# Recognizing a loop on a pyridoxamine 5'-phosphate oxidase domain protein

A site that mixes exposed hydrocarbon, polar backbone and charged side chains poses a double problem: a binder must cover the nonpolar surface without leaving polar groups stripped of water and unpaired. Here the target is a pyridoxamine 5'-phosphate oxidase N-terminal domain-containing protein, and the binder is an 80-residue minibinder.

Target sequence: MASWQEFEKEIPDLAARVVASMGKGRHKTMATLRADGSPRISGTEVEFKDGEVWIGSMPGAVKALDLRRDGRVAIHSPSDDPDDANPGAWSGDAKLSGRAVEVDDAAVLQAYGGPPGQEFHLFRIDVSEVVFTRVDEEGEHLVVDMWHEGRGRRVVRRK

Starting binder: GREEFEELLANLDDLEEYVENHPLTILEIMDIEDILDLVEYLAEEESDDPEFRARAARFYQRLVAIHALARAKRAEARAQ

Predicted complex (target, then binder):
């Protein structure tokens, strides 16, 4: 696992594209694991702050309890579609996966700036995979710009 | 199982306080609905224990009240 900060330092232009893609809307799609290991899909907000990726959650949310039990997580940017008439103008989409680590340090919780005087769940996301997908300017190829921990960055073009 | 139920129950007071002190987003309201669904599922899974069923029913009733409060506070906040 790498921290978001370590990934961002290694590949700052890919990190910037991912942050921009995640910022296209407030609600991201998150995958977590149920108690029996089956997938759960939930909506979530995601914050990129102080070089880290954060998820805050109200007390007792089922998705937060999933992450406490098993930190494996994946997050997809807000959905939009390429324009068939001008696919190269599509802003692309992003996804990341890794492990959620719950933070219970009072100073970190206070610095995050959650609801004053209230308990909440806070997770930092460490990453193992980051992907940005777009269409090339000619509209002919899907361009997949990806990073995997231990393998580095790769760019793949698909028809 | 019962461990999952106890974890939900352990957070209930904090959840209630959270809802009382903030209008919730639509995602947070949906998160309460997910809790309601899970409690109902766990109660059905353990249906052979009348004492557990009674606890789950009381927990469910508290969650219904919390959910109604959250929806009311959100509606009030959006009207302003």
């Amino acid at each position: 696992m790498a921290s978001w900060q370590e990934f961002e330092k290694e590949i700052p232009d890919l990190a910037a594209r991912v942050v921009a893609s995640m910022g296209k809307g407030r609600h991201k799609t998150m995958a977590t694991l149920r108690a029996d290991g089956s997938p759960r899909i939930s909506g979530t907000e995601v914050e990129f702050k102080d070089g880290e990726v954060w998820i805050g959650s109200m007390p007792g949310a089922v998705k937060a309890l999933d992450l406490r039990r098993d930190g494996r997580v994946a997050i997809h940017s807000p959905s939009d579609d390429p324009d068939d008439a001008n696919p190269g103008a599509w802003s692309g989409d992003a996804k990341l996966s890794g492990r959620a680590v719950e933070v219970d340090d009072a100073a970190v919780l206070q610095a995050y700036g959650g609801p004053p005087g209230q308990e909440f769940h806070l997770f930092r996301i460490d990453v193992s995979e980051v992907v940005f997908t777009r269409v090339d300017e000619e509209g002919e190829h899907l361009v997949v710009d990806m990073w995997h921990e231990g393998r580095g960055r790769r760019v793949v073009r698909r028809k | 199982g019962r461990e999952e139920f106890e974890e939900l129950l352990a957070n209930l007071d904090d959840l209630e306080e959270y809802v009382e002190n903030h209008p919730l987003t639509i995602l947070e309201i949906m998160d309460i609905e997910d809790i309601l669904d899970l409690v109902e599922y766990l109660a059905e899974e353990e249906s052979d224990d009348p004492e557990f069923r009674a606890r789950a029913a009381r927990f469910y009733q508290r969650l219904v009240a919390i959910h109604a409060l959250a929806r009311a506070k959100r509606a009030e906040a959006r009207a302003q």

Two binder helices meet the target's M58–A61 loop and the following helix, which bears V62, K63 and L65. Binder helix 1 also reaches a second target loop around Q118. Every structure and outcome here comes from computational prediction, with none measured by experiment.

## Around target M58 and the neighboring helix

The first design combines Y18F and L24K. Binder Y18 rests on target M58 and P59, while L24 only grazes that methionine. The result is a far poorer predicted binder than the start. It has no reliable pose, so the lost hydroxyl and the added charge cannot be judged separately.

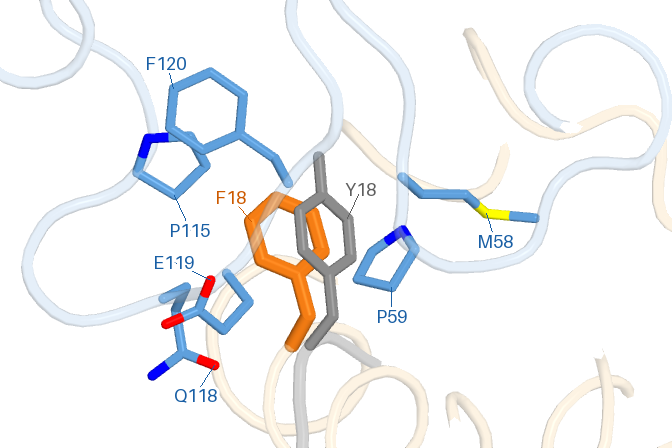
Y18F is overlaid on the earlier pose near target M58, P59 and F120, with the old side chain gray, the new one orange and target residues blue. Throughout, dashed lines are the polar contacts of just the one model drawn; a bond that most other predictions lack is treated as absent in the text.

E28K reverses the charge of a helix 2 residue lying against target M58. This makes a much poorer predicted binder, with no dependable placement. The glutamate may supply a fit or charge balance that lysine cannot.

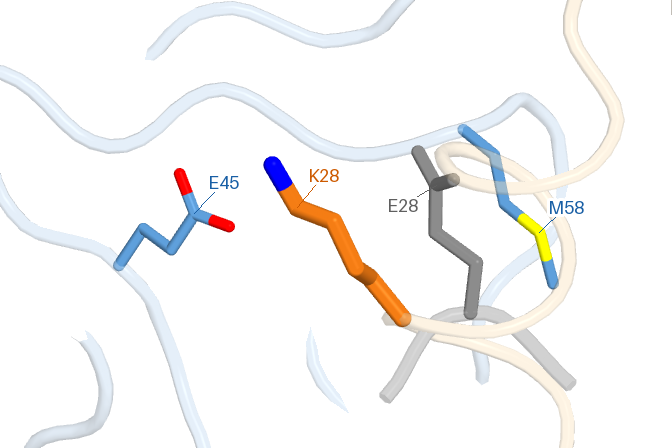
E28K is superimposed on the earlier pose beside target E45 and M58.

D31E lengthens a binder aspartate that touches target M58 and A61 and forms a salt bridge with K63. The design is a poorer predicted binder. The bridge survives, but the other two contacts go, as does that of binder E7 with target L65. The extra methylene probably alters the spacing between the partners.

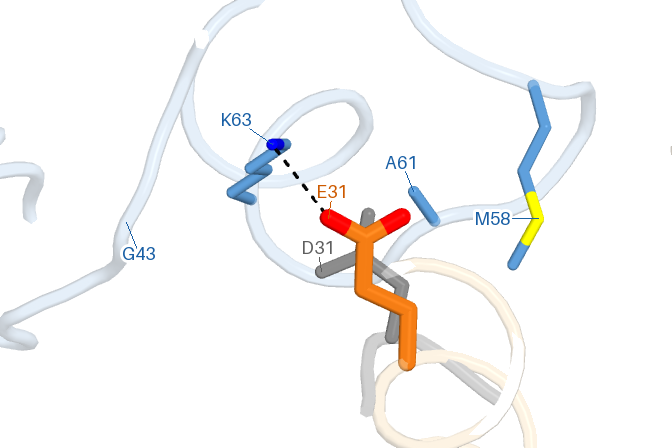
D31E is shown with target M58, A61 and K63.

E7K and L8F change two helix 1 residues that lean on target L65. Together they give a far poorer predicted binder. No credible complex emerges, and charge reversal, added bulk or both could be responsible.

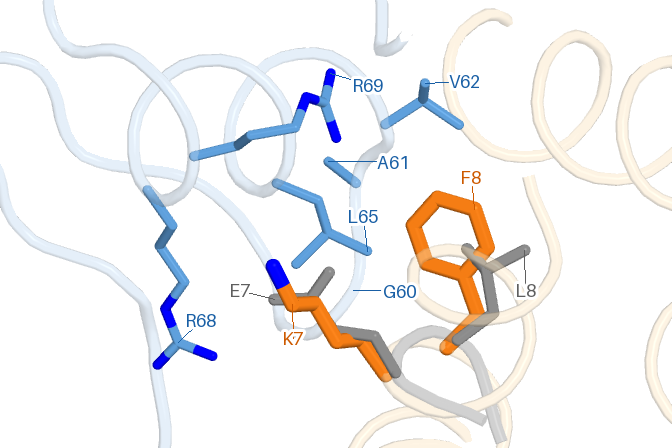
E7K and L8F are laid onto the earlier pose near target L65, R68 and R69.

## Along the target's P59–G60 backbone

N11H and Y18W enlarge binder residues that touch target G60 and the M58–P59 pair, respectively. This design is a better predicted binder and replaces the start as the running best. Binder H11 meets target P59, G60 and H121, while W18 keeps the tyrosine's partners and adds target P115 and F120. The rings appear to span both loop regions, though neither mutation can be credited alone.

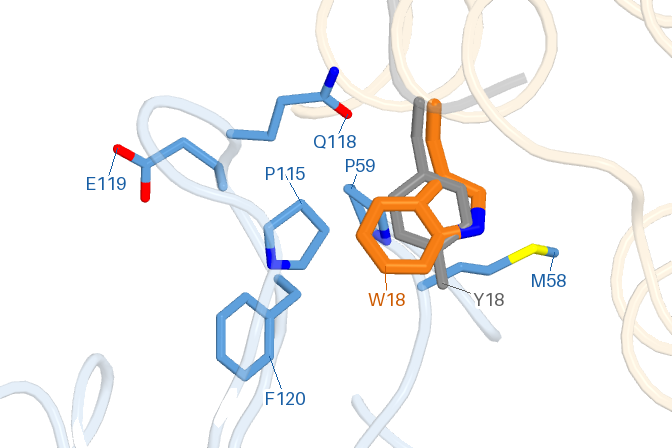
Y18W is shown among target M58, P59, P115 and F120.

I35Q puts an amide where the binder's isoleucine contacts target V62. It yields a better predicted binder and is carried forward. Q35 still touches that valine and adds a hydrogen bond to the target's G60 backbone. Glutamine likely suits this boundary because its methylenes cover hydrocarbon while its tip satisfies a polar group.

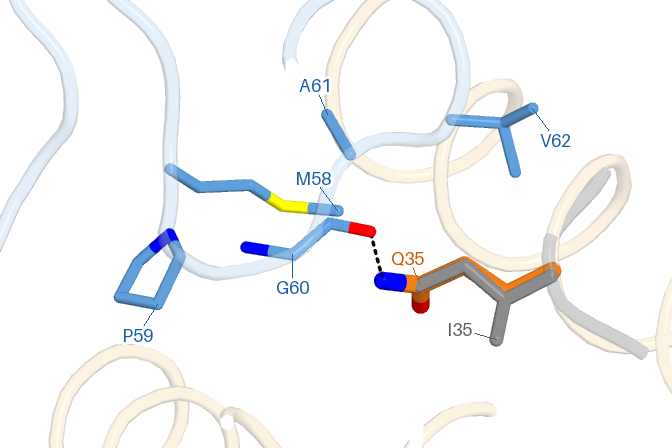
I35Q is shown beside target G60, A61 and V62.

E17A removes a side chain hydrogen-bonded to target Q118, and D31Y replaces the acid paired with target K63. A far poorer predicted binder results, without a trustworthy pose. A ring in place of the salt bridge is a plausible cause, but the lost hydrogen bond may contribute.

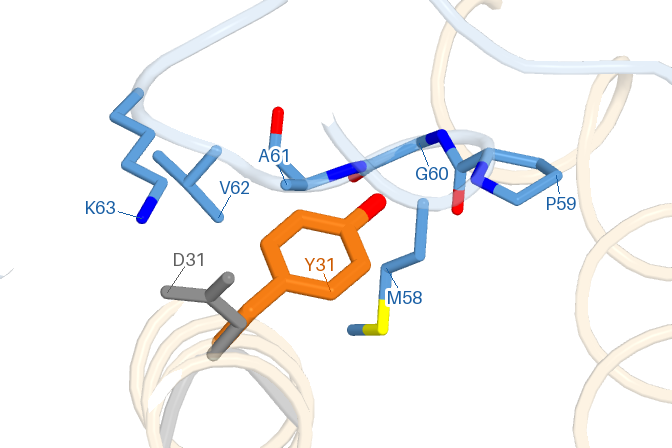
D31Y is overlaid on the earlier pose near target M58, A61 and K63.

L24P alters a binder loop residue that only brushes target M58. The design is a comparable predicted binder, and the running best stands. P24 makes no lasting contact, and binder E17 no longer rests on target Q118. The leucine seems to add little to recognition.

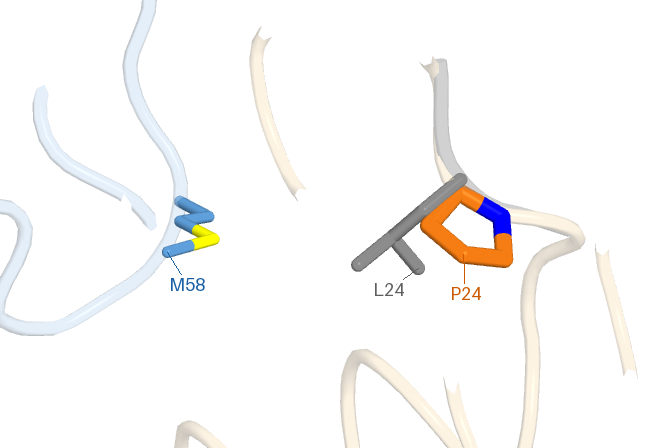
L24P is shown with target M58.

## The target helix from V62 to R69

L8F and D34F introduce rings at binder positions touching target L65 and V62, respectively. The pair makes a much poorer predicted binder. F8 reaches both target residues, but F34 scarcely meets the valine and binder Q35 loses contact with it. The rings may disturb how helix 2 sits.

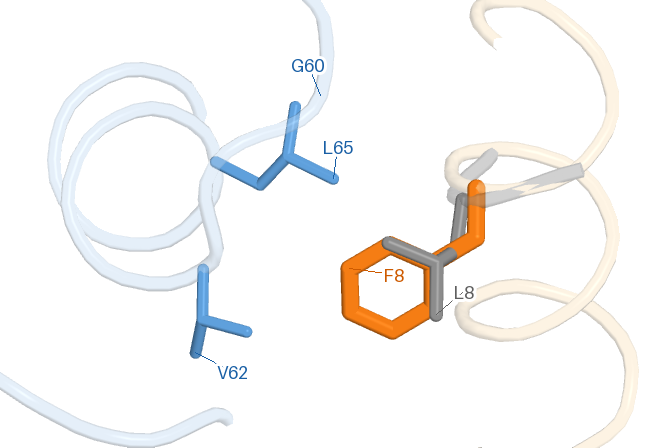
L8F is shown near target G60, V62 and L65.

E4R and E28A remove two binder acids, the first skimming target A35 and R69, the second resting on target M58. This is a poorer predicted binder. R4 contacts target A35 but lies close to the positive R69, and A28 hardly reaches the methionine. Binder D14 also approaches the like charge of target E119. Repulsion and thinner packing may both matter.

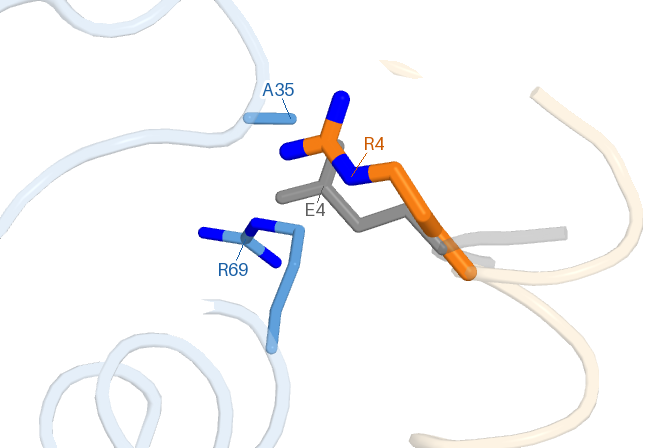
E4R is shown with target A35 and R69.

L24E charges the binder position grazing target M58, while D31W replaces the aspartate set against target M58, A61 and K63. The outcome is a far poorer predicted binder whose placement is uncertain. Tryptophan cannot form the salt bridge and may be too large, although its effect is not isolated.

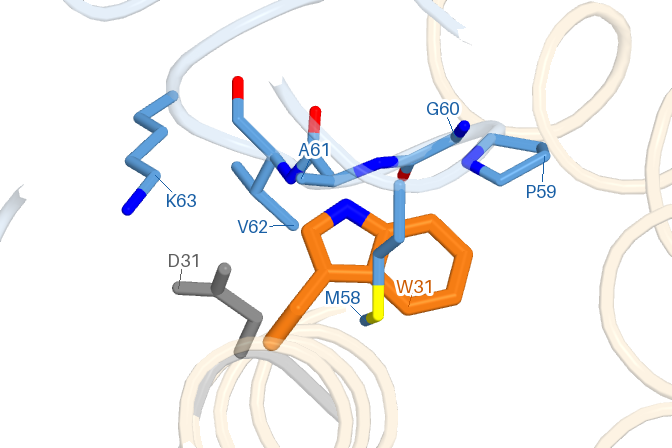
D31W is superimposed on the earlier pose near target M58, A61 and K63.

E7Y, D14A and L15K change helix 1 where it touches target L65, the P59 and E119 pair, and M58, respectively. The design is a much poorer predicted binder. Y7 contacts target G60, L65 and R68 and hydrogen-bonds to H121 and the A61 and L65 backbone. A14 keeps its partners, and K15 trades the methionine for a hydrogen bond to the target's P59 backbone. However, binder D31 loses its salt bridge, and binder L8 and L38 lose their packing. The new bonds apparently fail to repay these losses.

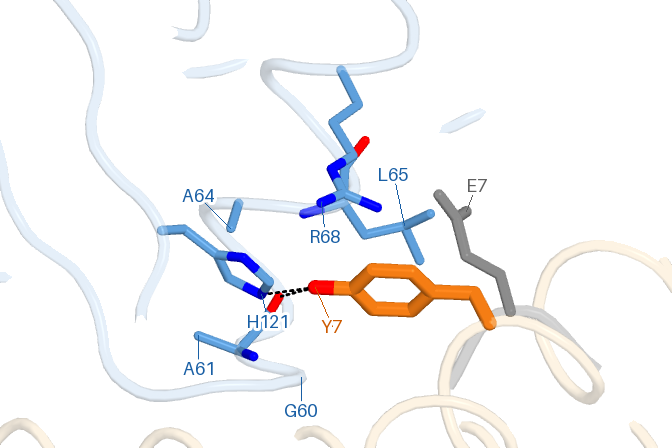
E7Y is shown among target A61, L65, R68 and H121.

T25W, D31E and L38F enlarge binder residues that respectively skim target R26 and E45, pair with K63, and touch V62. They produce a far poorer predicted binder. W25 lies against target R26, H27 and E45, and the other two keep their contacts, though binder D34 leaves target V62. The contacts do not explain so large a decline.

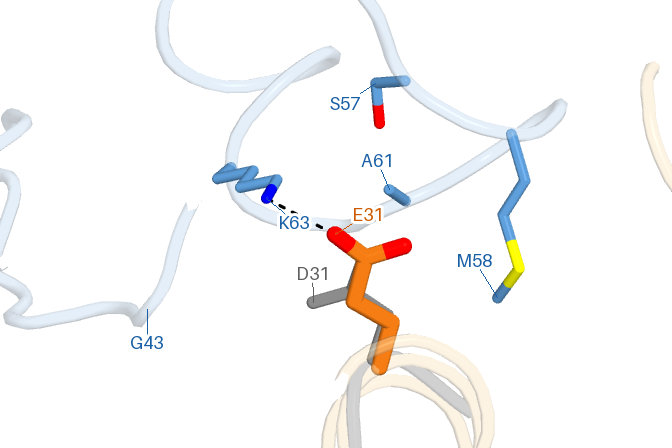
D31E is shown beside target S57, M58, A61 and K63.

## Across both target loops

E7F, H11F and E17K replace a binder contact with target L65 and side chains hydrogen-bonded to target R68 and Q118, respectively. The design is about as good a predicted binder as the running best, which stays. Both rings touch target G60, R68 and H121, and K17 bonds to the target's G117 backbone. These gains may be offset by losing the old hydrogen bonds and binder L8's contact with target L65.

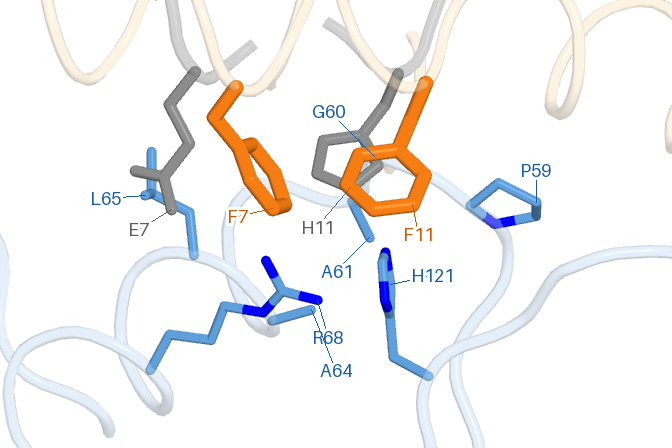
E7F and H11F are shown near target G60, L65, R68 and H121.

P23V changes a binder residue with no steady partner, D31I removes the acid facing target K63, and Q35H replaces the amide bonded to target G60. The combination is a far poorer predicted binder and cannot be placed with confidence. Disrupting two polar anchors is a likely reason.

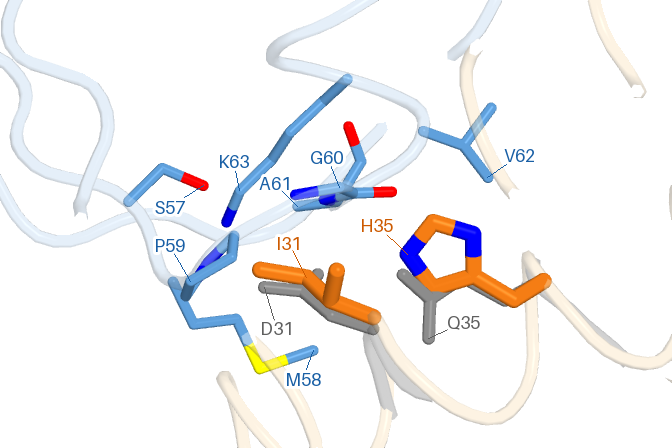
D31I and Q35H are laid onto the earlier pose near target G60, V62 and K63.

A10S changes a binder position without stable contacts, D14A one touching target P59 and E119, and H22L one touching target P115 and Q118. This better predicted binder becomes the running best. S10 stays unengaged, A14 keeps both partners, L22 keeps only the proline, and binder E4 gains a salt bridge to target R69. Removing an acid near a glutamate and setting leucine against proline could each help, but the effects are not separated. D14A also appears in an earlier, much poorer design, so it guarantees nothing.

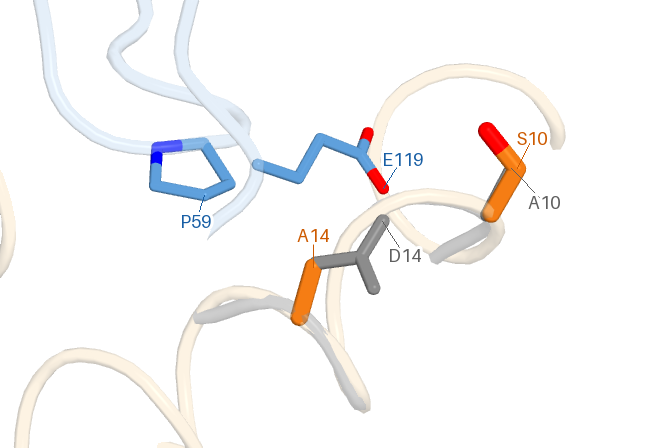
D14A and A10S are shown with target P59 and E119.

L8P and N21H alter binder residues that respectively rest on target L65 and graze Q118. The result is a far poorer predicted binder. Both contacts persist, but binder E4 loses its salt bridge and E17 its packing against target Q118. Proline, lacking a backbone hydrogen-bond donor, may distort helix 1.

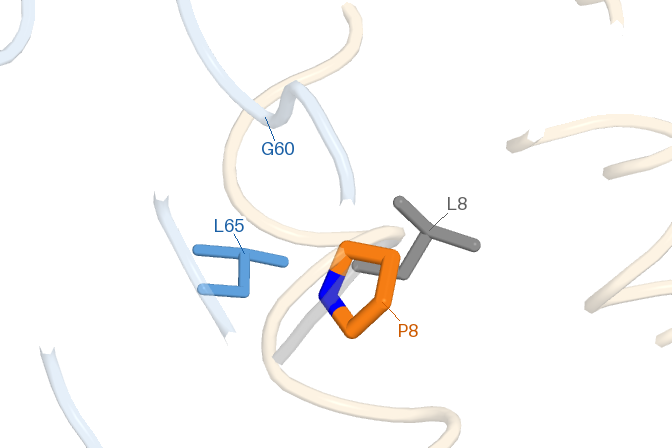
L8P is shown beside target G60 and L65.

## The interface as a whole

The best design carries A10S, N11H, D14A, Y18W, H22L and I35Q. It is a far better predicted binder than the start, with a confidently modelled interface.

Final binder: GREEFEELLSHLDALEEWVENLPLTILEIMDIEDQLDLVEYLAEEESDDPEFRARAARFYQRLVAIHALARAKRAEARAQ

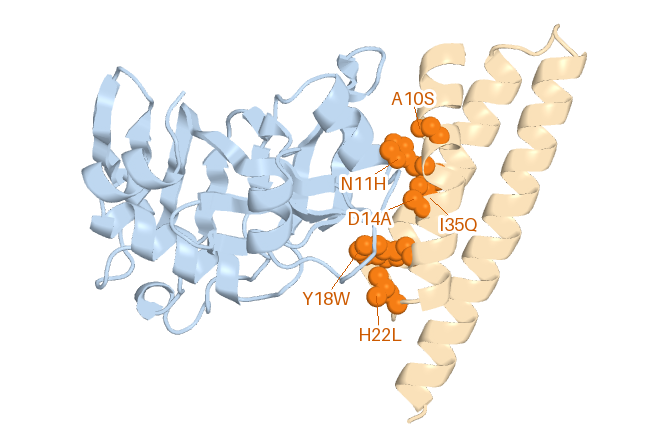
The final complex shows the target in pale blue and the binder in pale orange, with mutated side chains as orange spheres.

On binder helix 1, the predictions favor rings at positions 11 and 18, histidine and tryptophan together, covering target M58–G60 and reaching the second loop. Leucines at 8 and 15 cover target L65 and M58. A small neutral residue at 14 and leucine at loop position 22 are favored as part of a combined change.

On binder helix 2, they favor a short acid at 31 for target K63, glutamine at 35 for the target's G60 backbone, and retaining glutamate at 28. Binder L27, I32 and L38 supply the surrounding hydrophobic contact.

The clearest things to avoid are lysine at 28 and replacing D31, even with glutamate. Combined mutations also caution against phenylalanine or proline at 8, positive charge facing target R69, and new contacts gained at the expense of the existing ones on target M58, V62 and K63.